Changing a minibinder's side chains against a DUF3127 protein

The target is a DUF3127 domain-containing protein from the Bacteroidota/Chlorobiota group.

Target sequence: MEISGKLFEIYETKQVTDKFKKREFVVEYVTNPEYPQYIKFQLTQNNCDYLDGFSKGDMINIQFDLTGRPWTNQSGETTYFTSLNAWRIQKAEGGGNGKRDQVAESSGDMGGGSDSDNDLPF

Starting binder: SEAAELAAFRLMVEGMIRQMAGDAPKPRRERIGIVALMLERAEYMAPGMSDAQKKEYHRVLDDYLDQ

Structure prediction before any mutation:
């Protein structure tokens, strides 16, 4: 799955177990300007480094797994757990950052660096 | 005994993993996701777990991740 938003909070990488580390971050996601959404994501393992070089306020694109599992205890009570596991983060102003690159594509000989974004739908 | 209680706790955690993952082997990316979910659950359970249980919980997850 994929969204774009503003990087609102960046937390430090935490070594949770001997073999598992994670890094949480919050994205300000706006579909209704009166009701911004503040969505917590996590990066796991080596993906924790993906936020190196990002700052609060950056506009980002996040590709993530929306995961969830039921768990039923011995009393028969079922709980549902959800996690947003980011596996790619990019500057959403890649066009803005890469205005030079985008202009180079648009000037033209290439007619559309429209490209591999279409073949990475997850 | 405490050892018997931790052994039962380990079996419970292994059962939770099986309930979430099923019996089929999972690729590493999926095992990481399952461990992440189990660790989110642990944060809600932490007030009811002893330090020894928290360590055993983490150990079971690390073993699963390395499968």
């Amino acid at each position: 799955m994929e969204i774009s938003g503003k990087l609102f909070e960046i937390y430090e990488t935490k070594q949770v177990t001997d073999k598992f580390k994670k890094r949480e971050f919050v994205v300000e996601y706006v579909t209704n300007p009166e009701y911004p959404q503040y969505i917590k994501f996590q990066l796991t393992q080596n993906n924790c480094d993906y936020l190196d070089g990002f700052s609060k306020g950056d506009m980002i694109n996040i590709q993530f797994d929306l995961t969830g599992r039921p768990w039923t205890n011995q009393s028969g009570e079922t709980t549902y757990f959800t996690s947003l596991n980011a596996w790619r983060i990019q500057k959403a102003e890649g066009g803005g950052n890469g205005k030079r690159d985008q202009v180079a594509e648009s000037s033209g000989d290439m007619g559309g660096g429209s490209d591999s974004d279409n073949d990475l739908p997850f | 005994s405490e050892a018997a209680e931790l052994a039962a706790f380990r079996l419970m955690v292994e059962g939770m993993i099986r309930q979430m993952a099923g019996d089929a082997p999972k690729p590493r990316r999926e095992r990481i996701g399952i461990v992440a979910l189990m660790l989110e659950r642990a944060e809600y359970m932490a007030p009811g777990m002893s330090d020894a249980q928290k360590k055993e919980y983490h150990r079971v997850l690390d073993d699963y991740l390395d499968q």

All structures and binding outcomes here are computational estimates, and none has been measured.

Does R41L+H58L reduce binding to the target? Prediction: no, it increases it greatly. On the binder's second helix, L41 lies against the target's W71 and F81, as arginine did. On the third, L58 gives up histidine's hydrogen bond to the backbone of target V16, keeps T17 and reaches F122. Binder Y44 and M45 replace M16 against target W71, binder K54 meets target F122, and binder E43 loses its salt bridge to target K22. Leucine plausibly suits these aromatic surroundings better than polar side chains do, though neither change can take the credit alone. This design becomes the incumbent, the best so far and the base for further changes.

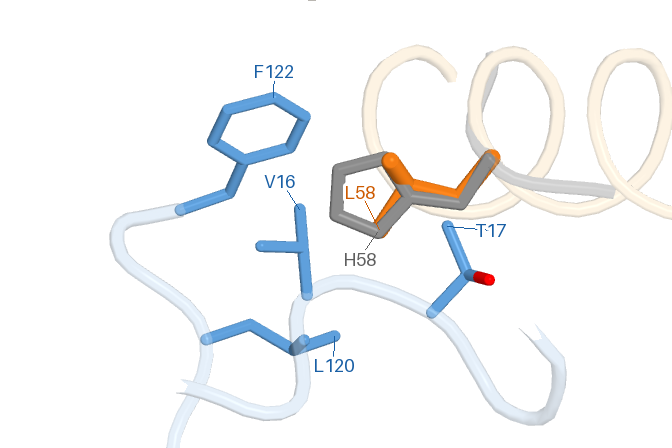
Binder H58L, with the old side chain in gray, the new one in orange, and target V16, T17, L120 and F122 in blue. Only one of the repeated predictions is pictured each time, with dashes for its possible hydrogen bonds; the description keeps to bonds found in a majority of the models.

Does binding go down after L41V+L58H? Prediction: yes, it goes far down. V41 still touches the target's W71 and F81, but the restored histidine keeps only target T17 and loses F122. The binder also shifts position, and its D62 no longer rests against target T17. A shorter side chain at 41 and a more polar one at 58 may both loosen the fit. The incumbent keeps its leucines.

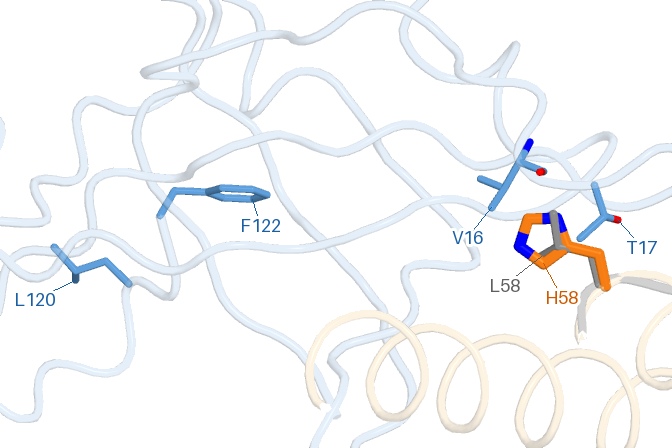
Binder L58H beside target V16, T17, L120 and F122.

Does L37F+L39Y make this a weaker binder? Prediction: yes, weaker. Binder L37 nestles among the target's G68, R69, F81, T82 and S83, whereas phenylalanine retains just R69 and F81. Nearby on the second helix, Y39 leaves target F20 but gains K22, P121, F122 and a hydrogen bond to K14. The rings may fit less snugly than the leucines despite those gains, and neither is kept.

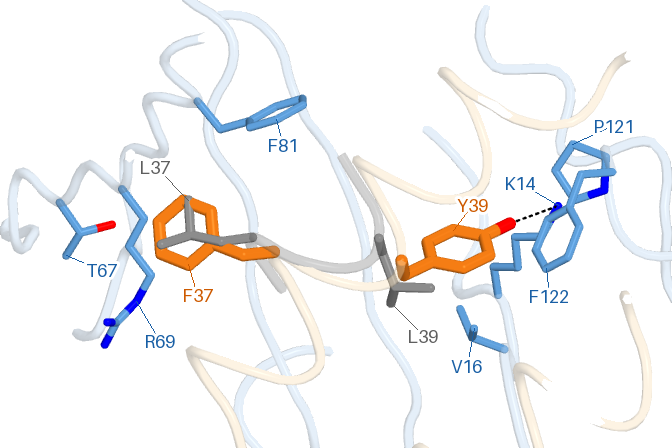
Binder L37F+L39Y among target K14, V16, R69, F81, P121 and F122.

Which direction does binding move with R29S+Y44P? Prediction: downward. Serine gives up the salt bridge to target D65, and proline loses tyrosine's contacts with target W71, T79 and F81. Proline also lacks the backbone hydrogen that helices use for bonding, so it may unsettle the second helix. Either change could be responsible, and the incumbent stands.

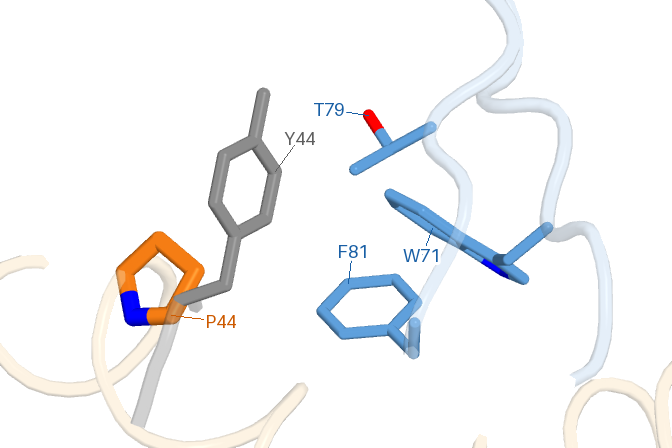
Binder Y44P with target W71, T79 and F81.

Would R29H+L41W make the binder better? Prediction: probably not; it looks worse. Histidine, shorter than arginine and mostly uncharged, drops the salt bridge to target D65. W41 still meets target W71 and F81, but binder Y44 and M45 come away from W71, perhaps crowded out. Binder M16 returns to that ring and binder E43 pairs with target K22 again, yet the incumbent stays ahead.

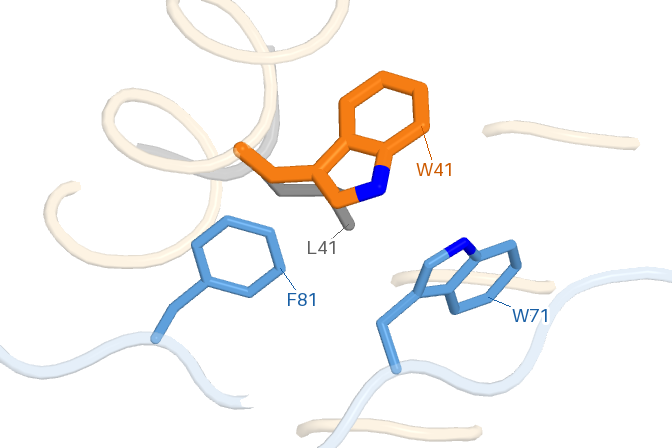
Binder L41W against target W71 and F81.

How would binding shift with L41W alone? Prediction: it would likely weaken a great deal. Tryptophan again keeps target W71 and F81, while binder Y44 loses W71 and binder E43 regains target K22. With the change isolated, it seems that so large a ring fits poorly where leucine sits. The contacts do not explain why the setback is milder alongside R29H. L41 stays.

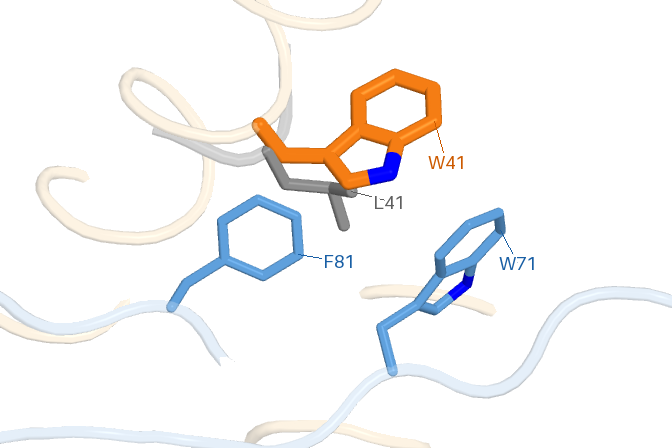
Binder L41W as a single change, with target W71 and F81.

Does L65N reduce binding? Prediction: yes, it reduces it. Near the end of the third helix, leucine leans on target K19, while asparagine only grazes target K19, F20 and Q45. Lysine has a long hydrocarbon stem beneath its charge, which probably favors a nonpolar neighbor. Binder E40 gains a contact with target F81, but the design is set aside.

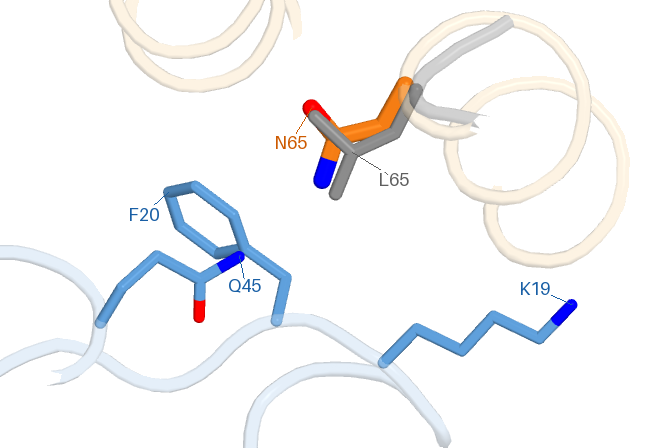
Binder L65N near target K19, F20 and Q45.

After M20Y, does binding go down? Prediction: yes, sharply. This first-helix position keeps both its backbone hydrogen bond and its packing with target R69. The losses are nearby: binder Q19 lets go of target W71 and the T72 backbone, and binder L37 loses target T82. A rigid ring may displace neighbors that flexible methionine accommodates.

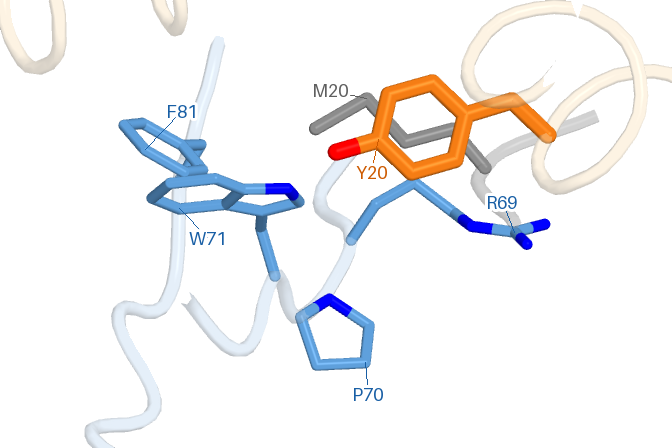
Binder M20Y with target R69, P70, W71 and F81.

Does M20I make the incumbent a weaker binder? Prediction: yes, weaker. Isoleucine preserves the backbone hydrogen bond and the packing with target R69, so the contacts offer no explanation. Being hydrophobic is apparently not enough here, and methionine's slender, unbranched shape may matter.

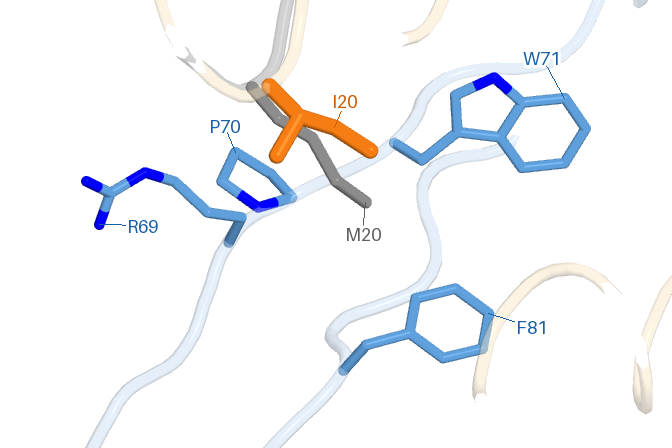
Binder M20I with target R69, P70, W71 and F81.

Which way does binding move with M20Q? Prediction: steeply downward. Glutamine holds on to target R69 and adds a hydrogen bond to the P70 backbone. However, binder Q19 loses its bond to target T72, and binder L37 loses target G68 and T82. Together, the replacements suggest that position 20 needs a side chain that is both flexible and nonpolar. Methionine stays.

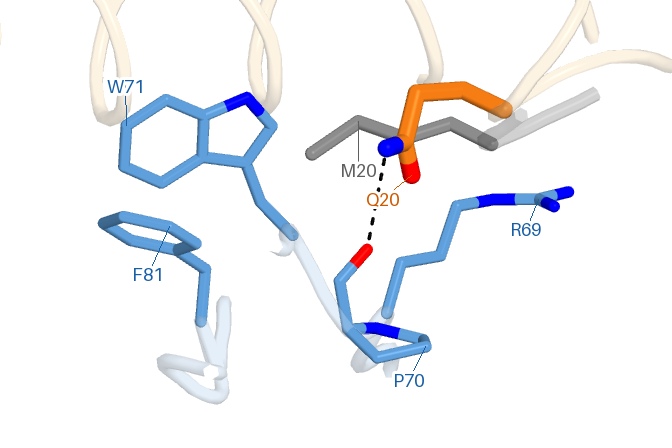
Binder M20Q with target R69, P70, W71 and F81.

Would Q19D improve the binder? Prediction: probably not; it looks much worse. Glutamine lies against target W71, hydrogen-bonds to the T72 backbone and uses its own backbone to bond with R69. Aspartate merely brushes R69, and binder M20 loses its backbone bond to that arginine too. The shorter side chain probably cannot span the gap, even with a charge that complements arginine. Q19 stays.

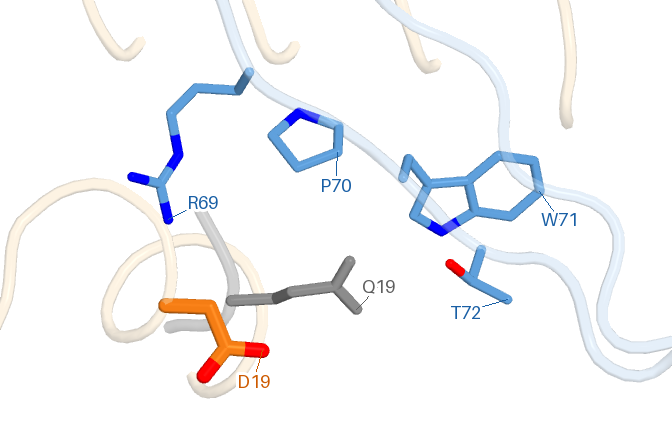
Binder Q19D beside target R69, P70, W71 and T72.

How would binding shift if the binder took on E43W? Prediction: it would likely weaken considerably. In the incumbent, this second-helix glutamate only skims target K22, while tryptophan settles against target P121. No loss elsewhere accounts for the drop. Removing a negative charge near lysine might contribute, but that is a guess. The change is dropped.

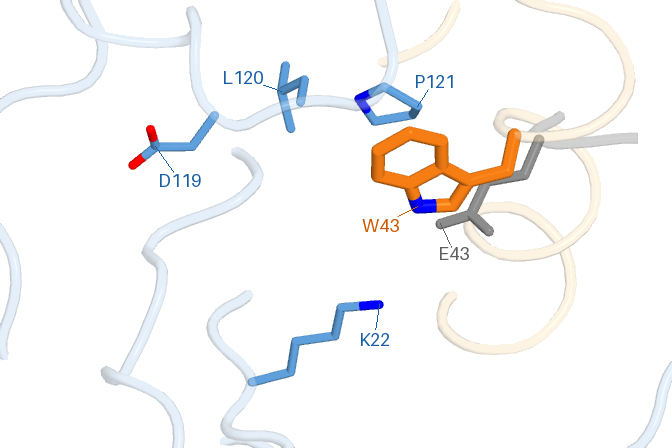
Binder E43W near target K22, D119, L120 and P121.

Does I32L reduce binding? Prediction: yes, by a large margin. On the second helix, leucine keeps isoleucine's contact with target Q45 and adds F20. Binder D62 gains a hydrogen bond to the target's K19 backbone, while binder Q19 loses its bond to target T72. Moving a side-chain branch may be enough to disturb the fit elsewhere, and the incumbent keeps I32.

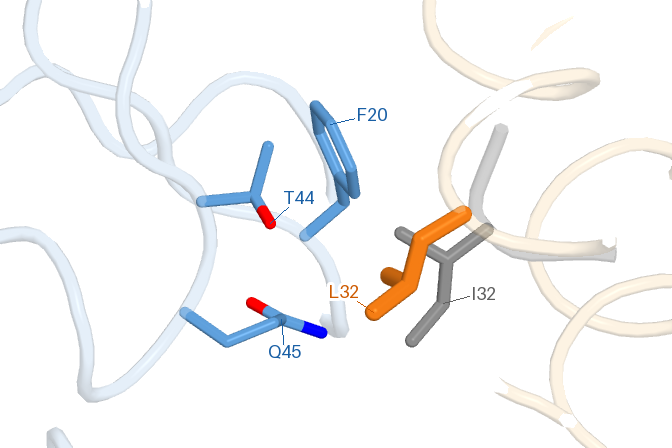
Binder I32L with target F20, T44 and Q45.

Does binding fall after M45W? Prediction: no, it stays about level. Late in the second helix, methionine touches target W71, whereas tryptophan finds no steady partner. Binder M16 picks up that ring and binder E40 meets target F81, which may compensate. Without a clear gain, the incumbent remains.

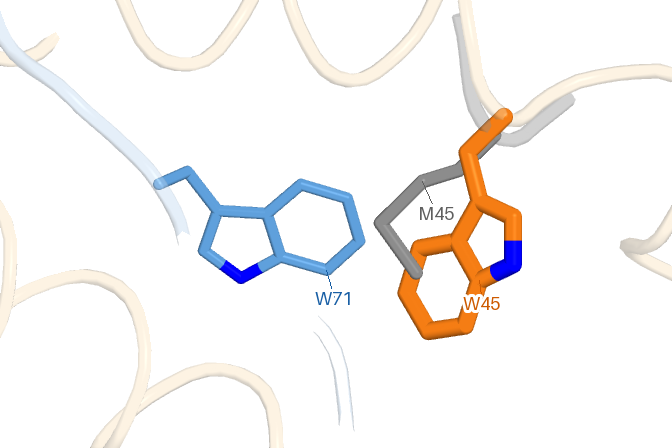
Binder M45W and target W71.

Does E40Q+L58A make the binder weaker? Prediction: no, binding is essentially unchanged. Q40 forfeits the salt bridge to target K22, but escapes the like charge of target E24, touches F81 and hydrogen-bonds to the T82 backbone. A58 keeps target T17 and loses F122. Binder M45 and D62 also lose their packing with target W71 and T17, respectively. Gains and losses may cancel, and neither change is carried forward.

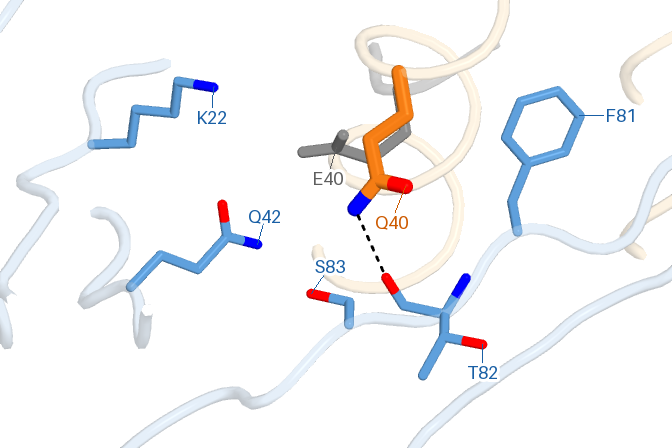
Binder E40Q among target K22, Q42, F81, T82 and S83.

Which direction does binding move with A42M? Prediction: nowhere much; it stays flat. This second-helix alanine touches target F122, but methionine makes no lasting contact, and binder K54 and L58 lose F122 as well. A new hydrogen bond from binder Y44 to target T79, plus binder M16 against target W71, may offset that. The incumbent holds.

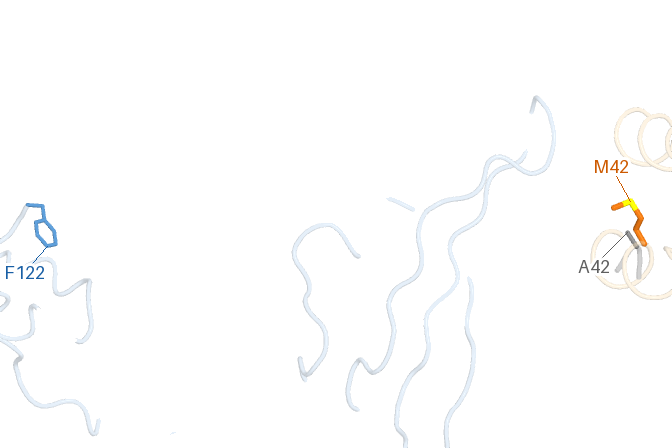
Binder A42M and target F122.

Would K54R make the binder better? Prediction: probably, yes. On the third helix, lysine rests against F122, the target's last residue. Arginine keeps that contact, adds target L120 and hydrogen-bonds to the F122 backbone. Binder L39 also reaches F122, and binder E40 meets target F81. Arginine's broad, flat tip offers both packing surface and hydrogen-bond donors, which plausibly helps hold the target's tail. This design becomes the incumbent.

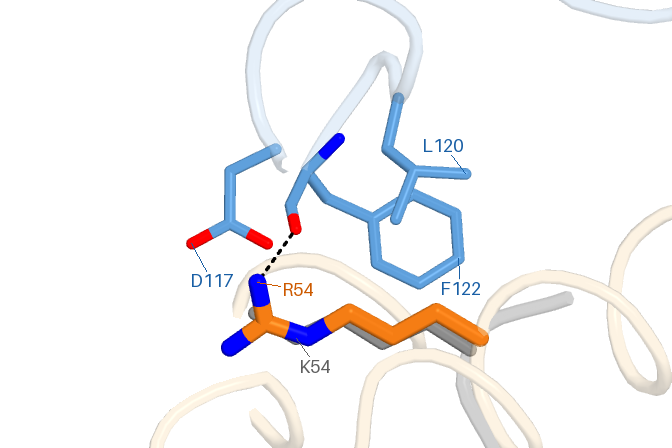
Binder K54R with target D117, L120 and F122.

How would binding shift with A36G+L41I? Prediction: it would likely weaken greatly. On the second helix, A36 lightly brushes target F20, Q42, S83 and N85, and glycine retains only a faint touch on F20. I41 still meets target W71 and F81, but binder Q19 loses its bond to target T72, and binder M20 and L37 lose target F81 and G68, respectively. Glycine and isoleucine both favor helices less than the residues they replace, so either could be at fault. Neither is kept.

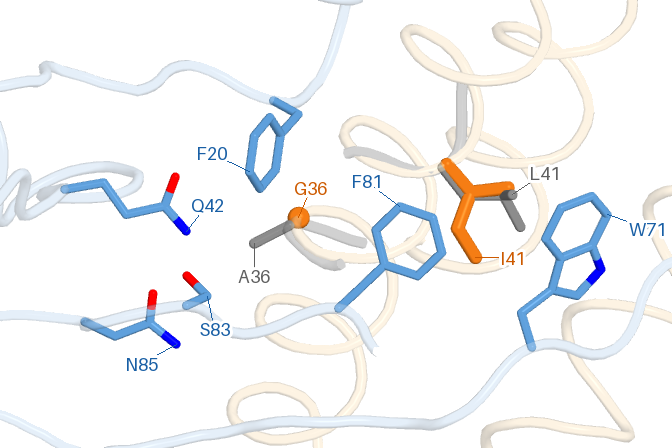
Binder A36G+L41I among target F20, Q42, W71, F81, S83 and N85.

The best design overall carries R41L+K54R+H58L and is predicted to bind far better than the starting one.

Final binder: SEAAELAAFRLMVEGMIRQMAGDAPKPRRERIGIVALMLELAEYMAPGMSDAQRKEYLRVLDDYLDQ

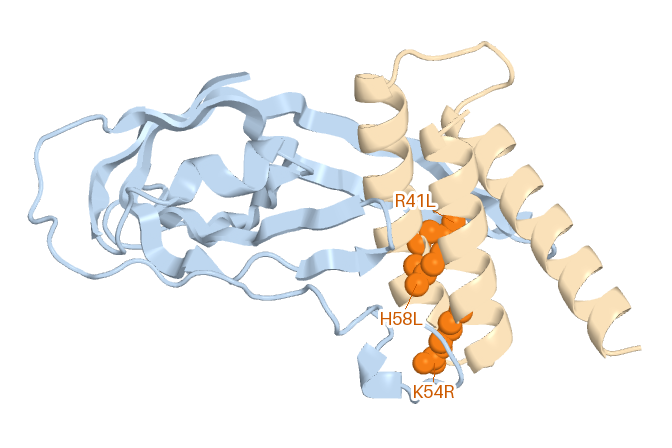
The whole final complex, with the target in pale blue, the binder in pale orange and the side chains changed by R41L+K54R+H58L as orange spheres.

The predictions favor a binder that covers the target's strands with closely fitting nonpolar side chains. Binder L41 and Y44 cover target W71 and F81, while binder L37 and a flexible M20 lie against target R69 and F81. Binder I32 sits by target T44 and Q45. Polar contacts appear to need reach: glutamine at binder position 19 for the target's T72 backbone, and arginine at 29 for target D65.

At the target's tail, from L120 to F122, the favored arrangement is an arginine at binder position 54, with L39 and L58 supplying nonpolar surface. Target K19 is met by a nonpolar L65 and an acidic D66 on the binder.

The predictions argue against tryptophan at binder positions 41 and 43, short polar residues at 19 and 65, leucine at 32, and aromatic, branched or polar replacements for M20. Positions 42 and 45 each tolerate the larger residue tried, without benefit. Extra bulk or a new contact is not enough by itself, and predicted binding falls far in every design that costs binder Q19 its hydrogen bond to target T72.